Client: What chemical problem does this site on the DUF4440 domain-containing protein from the Terrabacteria group pose?

Consultant: It mixes nonpolar side chains on strands and loops with polar and charged ones, including several aspartates. A binder has to cover the greasy surface without cutting polar groups off from both water and partners.

Client: The target sequence is: MSDIEEIKQIIADVERGFNTNDAALMNKHLAPDAAVVNVVGARLAGLAEIMASSEQGLAGPLRDQYARYVVRDVRFVRPDVALAYKEAYAITADGGPIDSDHTMCALYVLVKENGRWLITARQNTLVPR

The starting design, a 63-residue minibinder, is: MSPRERRLREWGEKLVRYFRENPDIFPKYGSLEALVRYLFSFSTFLGEDDARFIARYVLRELK

Co-folded model of the target and the binder:
Amino acid sequence: MSDIEEIKQIIADVERGFNTNDAALMNKHLAPDAAVVNVVGARLAGLAEIMASSEQGLAGPLRDQYARYVVRDVRFVRPDVALAYKEAYAITADGGPIDSDHTMCALYVLVKENGRWLITARQNTLVPR
Amino acid sequence: MSPRERRLREWGEKLVRYFRENPDIFPKYGSLEALVRYLFSFSTFLGEDDARFIARYVLRELK
């Protein structure tokens, strides 16, 4: 599997975790010291805090909400450091479109450690359509 | 009621159910501003107007 294919698979696991309410799958590829910045600018630092937030979200406000992710670009700033640009769109459980006023995008920062790519940072942005 | 408004109300109904099943959680988010911020804290795709619509519904149903 190429680096780009692995990075796309990592983001596909995030998508599948979100769509199945599976916080462990959603965060499977995070580095232990990873951080996420959400749309209100709050920084969740470290896997434990990110997992707790994901579990709460998927049990409540995100429960039975679905998204389609599209990786638009992957750029290698070093052989072992990548930027992935992802867009996200709200969909129905059956994969149909939702006419929403907003989409989401995310910048992922990934590092390759011991032959594996891990997410070390994610920045989420709410995008008006 | 529009399809969008129906979706937002159904979302609100699910969230009301969640808070009823988890009564220790709701008091932290029992104001309009706190509940809107709560909804924004997750990848909900909600803009401010939609988040306020849901939050007002939830507060009305749980008071």
């Amino acid at each position: 599997m190429s680096d780009i294919e692995e990075i796309k698979q990592i983001i596909a696991d995030v998508e599948r975790g979100f769509n199945t309410n599976d916080a462990a799958l959603m965060n499977k590829h995070l580095a232990p010291d990873a951080a996420v910045v959400n749309v209100v600018g709050a920084r969740l630092a470290g896997l434990a805090e990110i997992m707790a937030s994901s579990e709460q979200g998927l049990a409540g406000p995100l429960r039975d909400q679905y998204a389609r992710y599209v990786v638009r670009d992957v750029r290698f700033v070093r052989p072992d450091v990548a930027l992935a640009y992802k867009e996200a769109y709200a969909i129905t459980a059956d994969g149909g479109p939702i006419d929403s006023d907003h989409t989401m995008c995310a910048l992922y920062v990934l590092v390759k450690e011991n032959g594996r790519w891990l997410i070390t940072a994610r920045q989420n942005t709410l995008v008006p359509r | 009621m529009s399809p969008r408004e129906r979706r937002l109300r159904e979302w609100g109904e699910k969230l009301v159910r969640y808070f009823r099943e988890n009564p220790d959680i709701f008091p932290k988010y029992g104001s309009l501003e706190a509940l809107v911020r709560y909804l924004f804290s997750f990848s909900t795709f909600l803009g401010e107007d939609d988040a306020r619509f849901i939050a007002r519904y939830v507060l009305r149903e749980l008071k």

How do we judge changes to the binder?

Consultant: We compare each mutant with the parent, the best design so far. Every structure and binding outcome here is computed rather than measured.

Client: What does L15->Y + F42->G do?

Consultant: The predicted effect is strongly negative. In the parent, L15 in helix 1 rests on target P61, and loop residue F42 covers target Q56, G57, P61 and L62. The mutant has no reliably modelled placement. Losing the ring plausibly strips away nonpolar contact, though either change could be responsible.

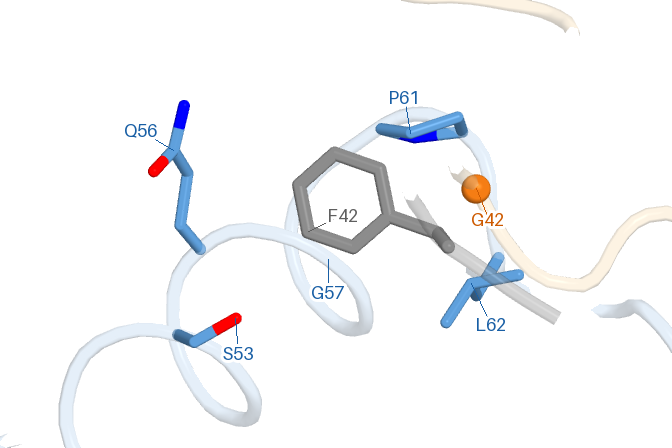
F42->G is shown with the old side chain in gray, the new residue in orange, and target Q56, G57, P61 and L62 in blue. In every panel, a dashed line is a polar contact in that particular model; a bond that most other predictions lack is treated as absent in the text.

Client: And L46->I, in the same loop?

Consultant: Its predicted effect is negative. Leucine grazes target L126, while isoleucine grazes both H102 and L126. Such faint contacts do not explain the loss.

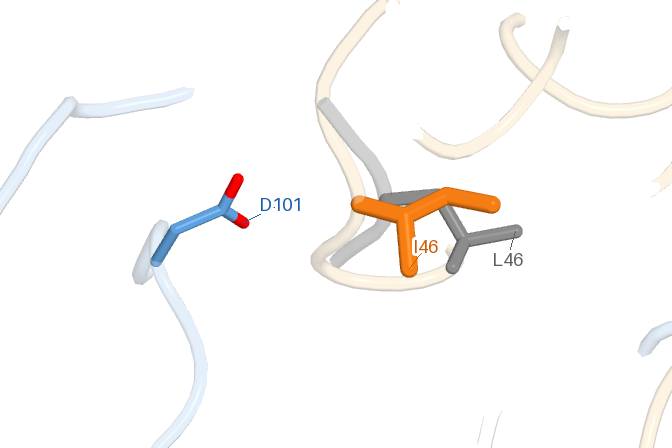
L46->I appears beside target D101.

Client: What about L15->R + L39->Y?

Consultant: This pair is strongly negative in the prediction. L15 lies against target P61, which L39 in helix 3 only brushes, and the mutant cannot be placed with confidence. Charge or bulk may disturb the packing around these leucines.

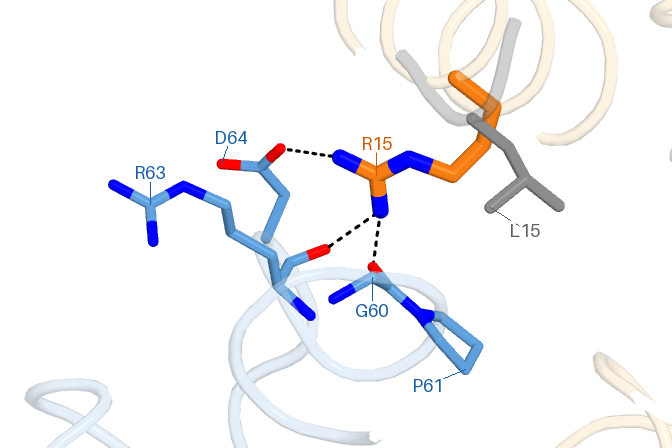
L15->R is drawn with target G60, P61, R63 and D64.

Client: How does F45->W, in the loop, fare?

Consultant: The prediction is negative. F45 sits against target A67, A88, Y89, A90, T103 and M104. Tryptophan keeps these contacts, reaches target F18 and hydrogen-bonds to the A88 backbone. Accommodating the bigger ring may cost more than the additions repay.

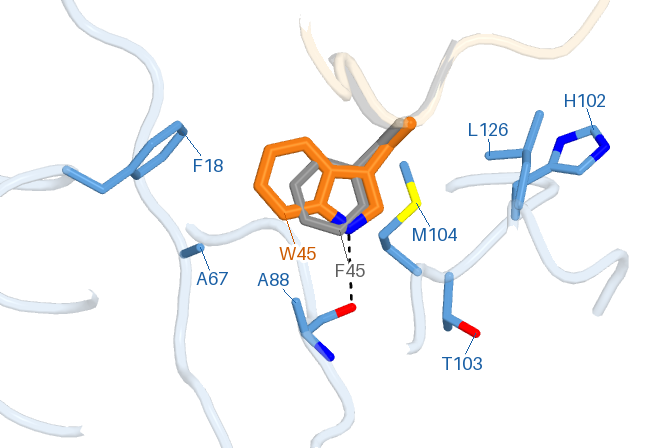
F45->W sits among target F18, A67, A88, T103 and M104.

Client: And I25->R, in helix 2?

Consultant: The predicted effect is neutral. Arginine leans on target Q56, which isoleucine hardly reaches, but the closer contact brings no evident benefit, so I25 stays.

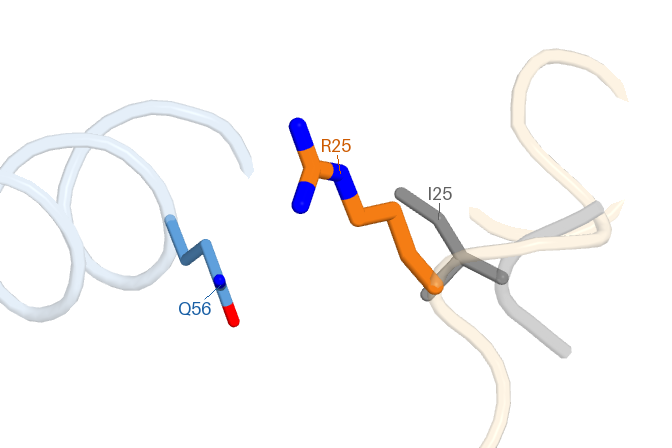
I25->R is shown with target Q56.

Client: What comes of R4->Q + F45->Y?

Consultant: A negative effect is predicted. R4 in helix 1 forms a salt bridge with target D101, whereas glutamine merely skims target I98 and D99. Tyrosine keeps phenylalanine's contacts. The cost could lie in the lost charge pair, in putting a hydroxyl in greasy surroundings, or both.

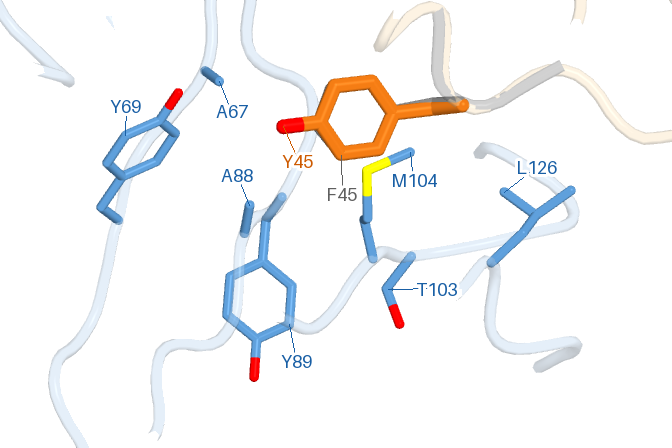
F45->Y appears among target A67, A88, Y89, T103 and M104.

Client: And R4->Y alone?

Consultant: Its predicted effect is negative. Tyrosine trades the bridge to target D101 for contact with S100. Binder R7, Y38 and F40 gain contacts with target Q65, Q56 and L126, respectively, which suggests that the charge pair outweighs these gains.

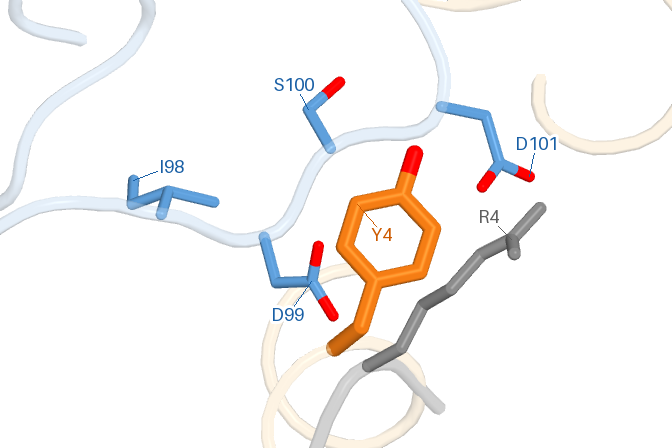
R4->Y is drawn beside target I98, D99, S100 and D101.

Client: What about Y18->Q + F42->Q?

Consultant: The prediction shows a large negative effect. Y18 in helix 1 lies on target A59 and G60; glutamine instead hydrogen-bonds to the G60 backbone and touches R63. Of F42's target partners, Q42 keeps only P61. Binder S41 also loses its backbone hydrogen bond to target N38, and F45 loses target M104. Polar amides seem poor substitutes for this pair of rings.

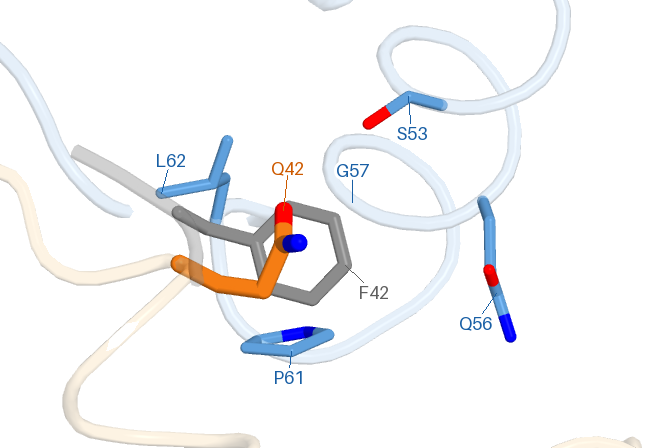
F42->Q is shown against target Q56, G57, P61 and L62.

Client: How does F45->M fare?

Consultant: The predicted effect is positive, and this mutant becomes the parent. Methionine keeps target A88, Y89, A90 and M104 while giving up A67 and T103. A flexible nonpolar chain may settle against these strands more easily than a rigid ring, even though it touches less.

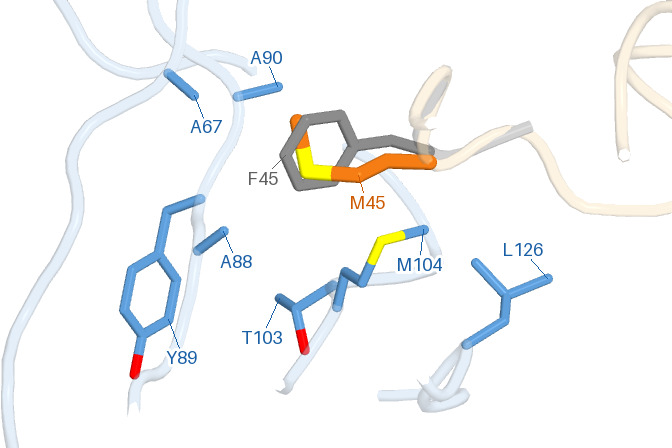
F45->M sits among target A88, Y89, A90 and M104.

Client: And R4->F + G47->K?

Consultant: Together they have a negative predicted effect. F4 touches target S100 in place of bridging to D101. In the loop, G47 skims target H102 and L126, while lysine lies along S100, D101 and H102. Binder R7 takes over the bridge and M45 gains target H102 and T103, but F40 loses target V40. Neither change can be singled out.

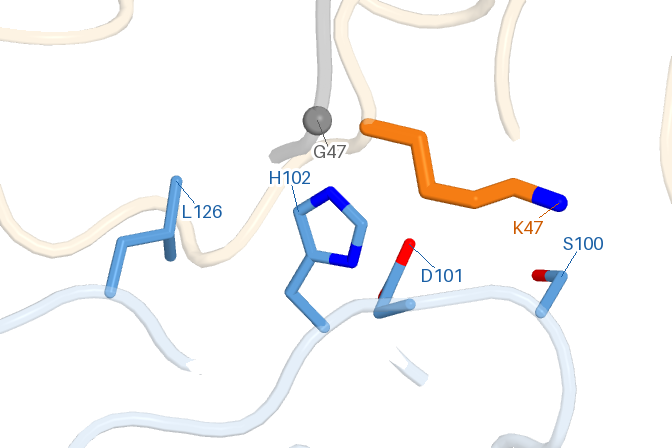
G47->K appears with target S100, D101, H102 and L126.

Client: What does R37->Y, in helix 3, do?

Consultant: The prediction is essentially unchanged, and R37 stays. Both side chains rest on target V40, so either arginine's carbon stem or a ring may serve.

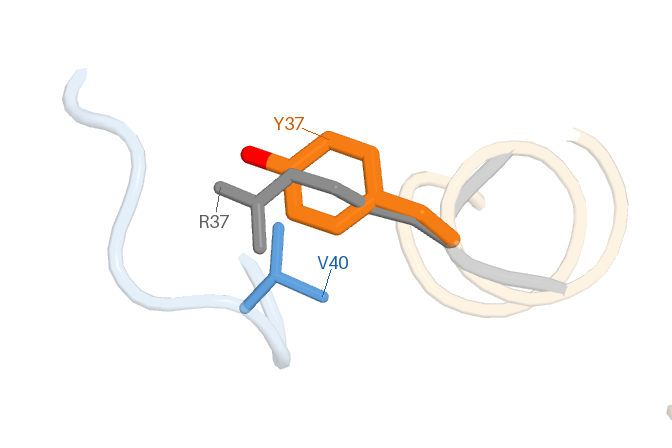
R37->Y is drawn next to target V40.

Client: And R4->H + L46->D?

Consultant: The predicted effect is strongly negative. The parent has R4 bridging to target D101 and L46 brushing target L126; the mutant yields no dependable complex. Removing a positive charge and adding a negative one near an acidic target loop is a plausible cause.

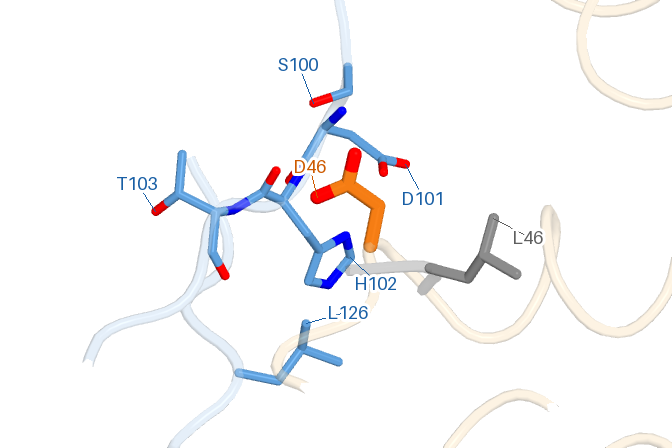
L46->D is overlaid on the parent's pose near target D101, H102 and L126.

Client: What about K14->N, in helix 1?

Consultant: It comes out neutral in the prediction, so K14 remains. Either residue only grazes target R63 and D64. Binder Y38 gains packing and a hydrogen bond with target Q56, without apparent advantage.

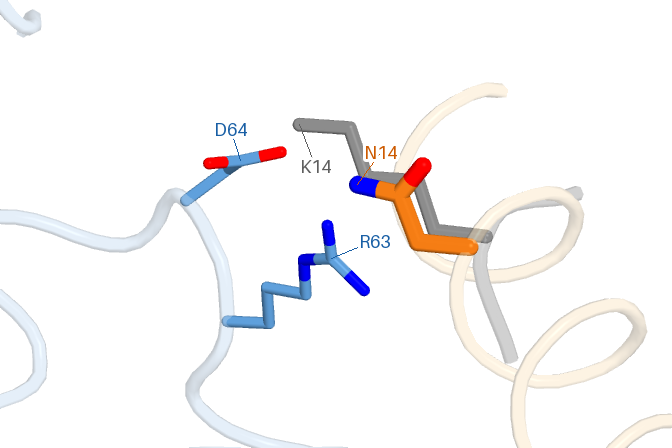
K14->N is shown beside target R63 and D64.

Client: And R4->V + L39->E?

Consultant: A large negative effect is predicted, with no trustworthy placement on the target. Valine cannot reproduce R4's bridge to target D101. L39 scarcely meets target P61, so glutamate there might instead upset the binder's own packing.

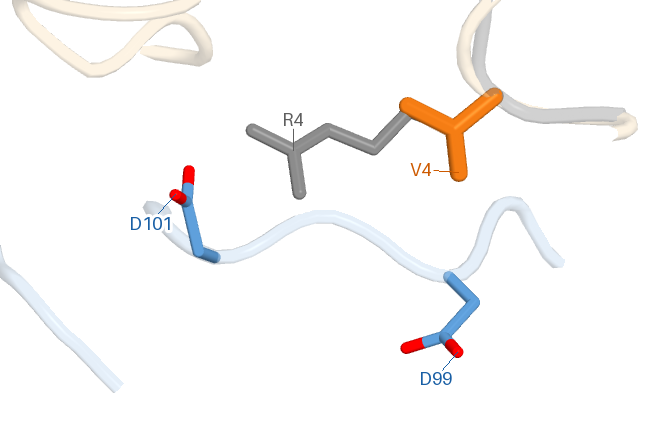
R4->V is overlaid on the parent's pose beside target D99 and D101.

Client: How does Y18->N fare?

Consultant: The predicted effect is negative. Tyrosine covers target A59 and G60, whereas asparagine only brushes them and R63. Binder L15, L39 and M45 gain contacts, but these apparently cannot replace a broad ring lying over small residues.

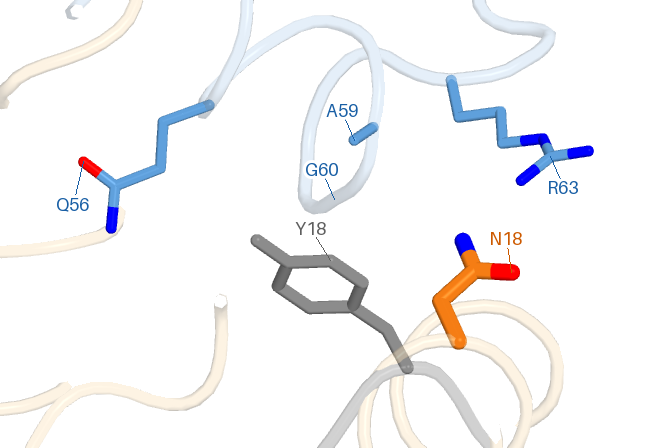
Y18->N appears with target Q56, A59, G60 and R63.

Client: What about R17->E + Y18->F?

Consultant: The prediction is positive, making this the new parent. R17 in helix 1 has no lasting target contact, but glutamate forms a salt bridge with target R63. Binder F18 keeps target A59 and G60 and adds Q56. Binder K14 now rests on target D64, and Y38 hydrogen-bonds to target Q56. Both charge pairing and ring packing may help, but their shares are unknown.

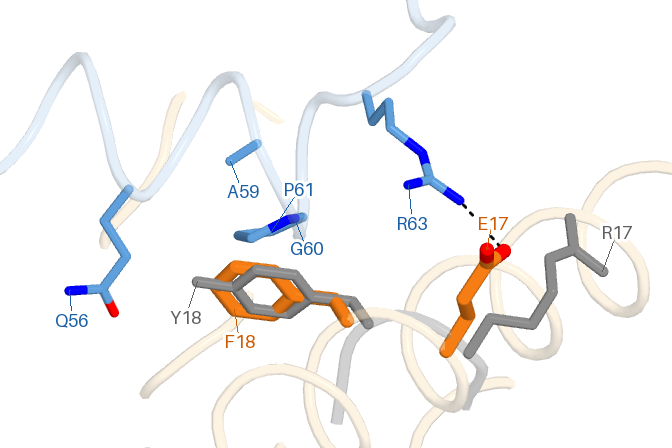
R17->E + Y18->F is drawn with target Q56, A59, G60 and R63.

Client: And T44->Q, in the loop?

Consultant: Its predicted effect is strongly negative. Threonine sits on target L62, while glutamine meets M104 instead. Binder F40 gains target V39 and L126, but E17 loses its bridge to target R63 and binder F18 loses target Q56. The longer side chain may shift the whole binder.

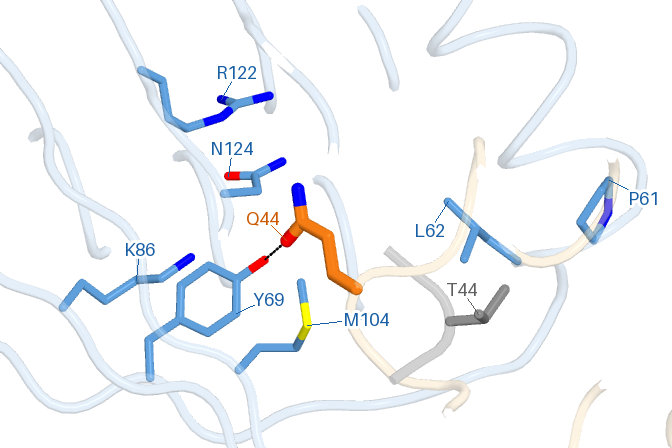
T44->Q is shown among target P61, L62, M104 and N124.

Client: What does K14->N + M45->F do?

Consultant: The predicted effect is negative. N14 replaces lysine's salt bridge to target D64 with hydrogen bonds to R63 and D64, and F45 regains target A67 and T103. This fits the earlier preference for methionine. However, K14->N may also matter now, since it removes a bridge that the earlier parent lacks.

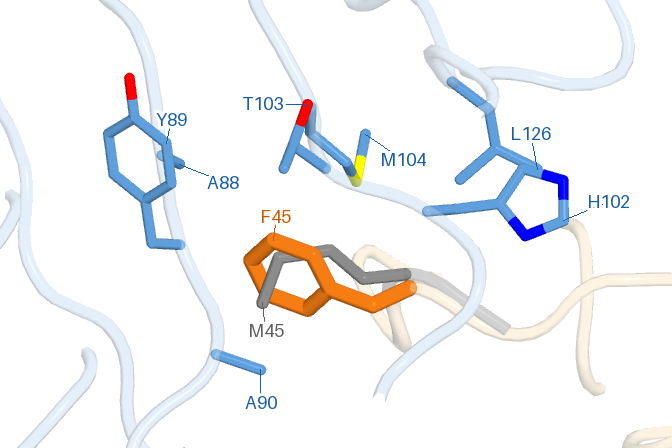
M45->F sits among target A88, Y89, A90, T103 and M104.

Client: Which design is best overall?

Consultant: The one carrying R17->E + Y18->F + F45->M is predicted to improve on the start and has a confidently modelled interface. Its sequence is: MSPRERRLREWGEKLVEFFRENPDIFPKYGSLEALVRYLFSFSTMLGEDDARFIARYVLRELK

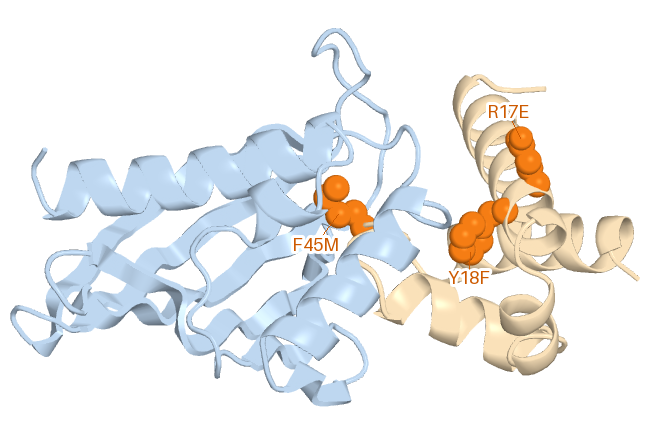
The final complex shows the target in pale blue and the binder in pale orange, with the changed side chains E17, F18 and M45 as orange spheres.

Client: So what does this target want from a binder?

Consultant: The predictions favor nonpolar packing supported by matched charges. In the binder's loop, that means flexible M45 against target A88, Y89, A90 and M104, compact T44 on target L62, and probably aromatic F42 over target P61. Helix 1 supplies a ring at position 18 over target A59 and G60, with W11 and L15 meeting target P61. Binder R4, K14 and E17 pair with target D101, D64 and R63, respectively. The evidence for L15, E17, L39 and F42 comes only from paired changes, and W11 is untested.

The predictions disfavor rings at 45, glutamine at 44, isoleucine at 46, small polar residues at 18 and replacing R4. Mutants that put a charge in place of L15, L39 or L46 also fare badly, though each carries another change. Extra contacts alone do not reliably improve predicted binding.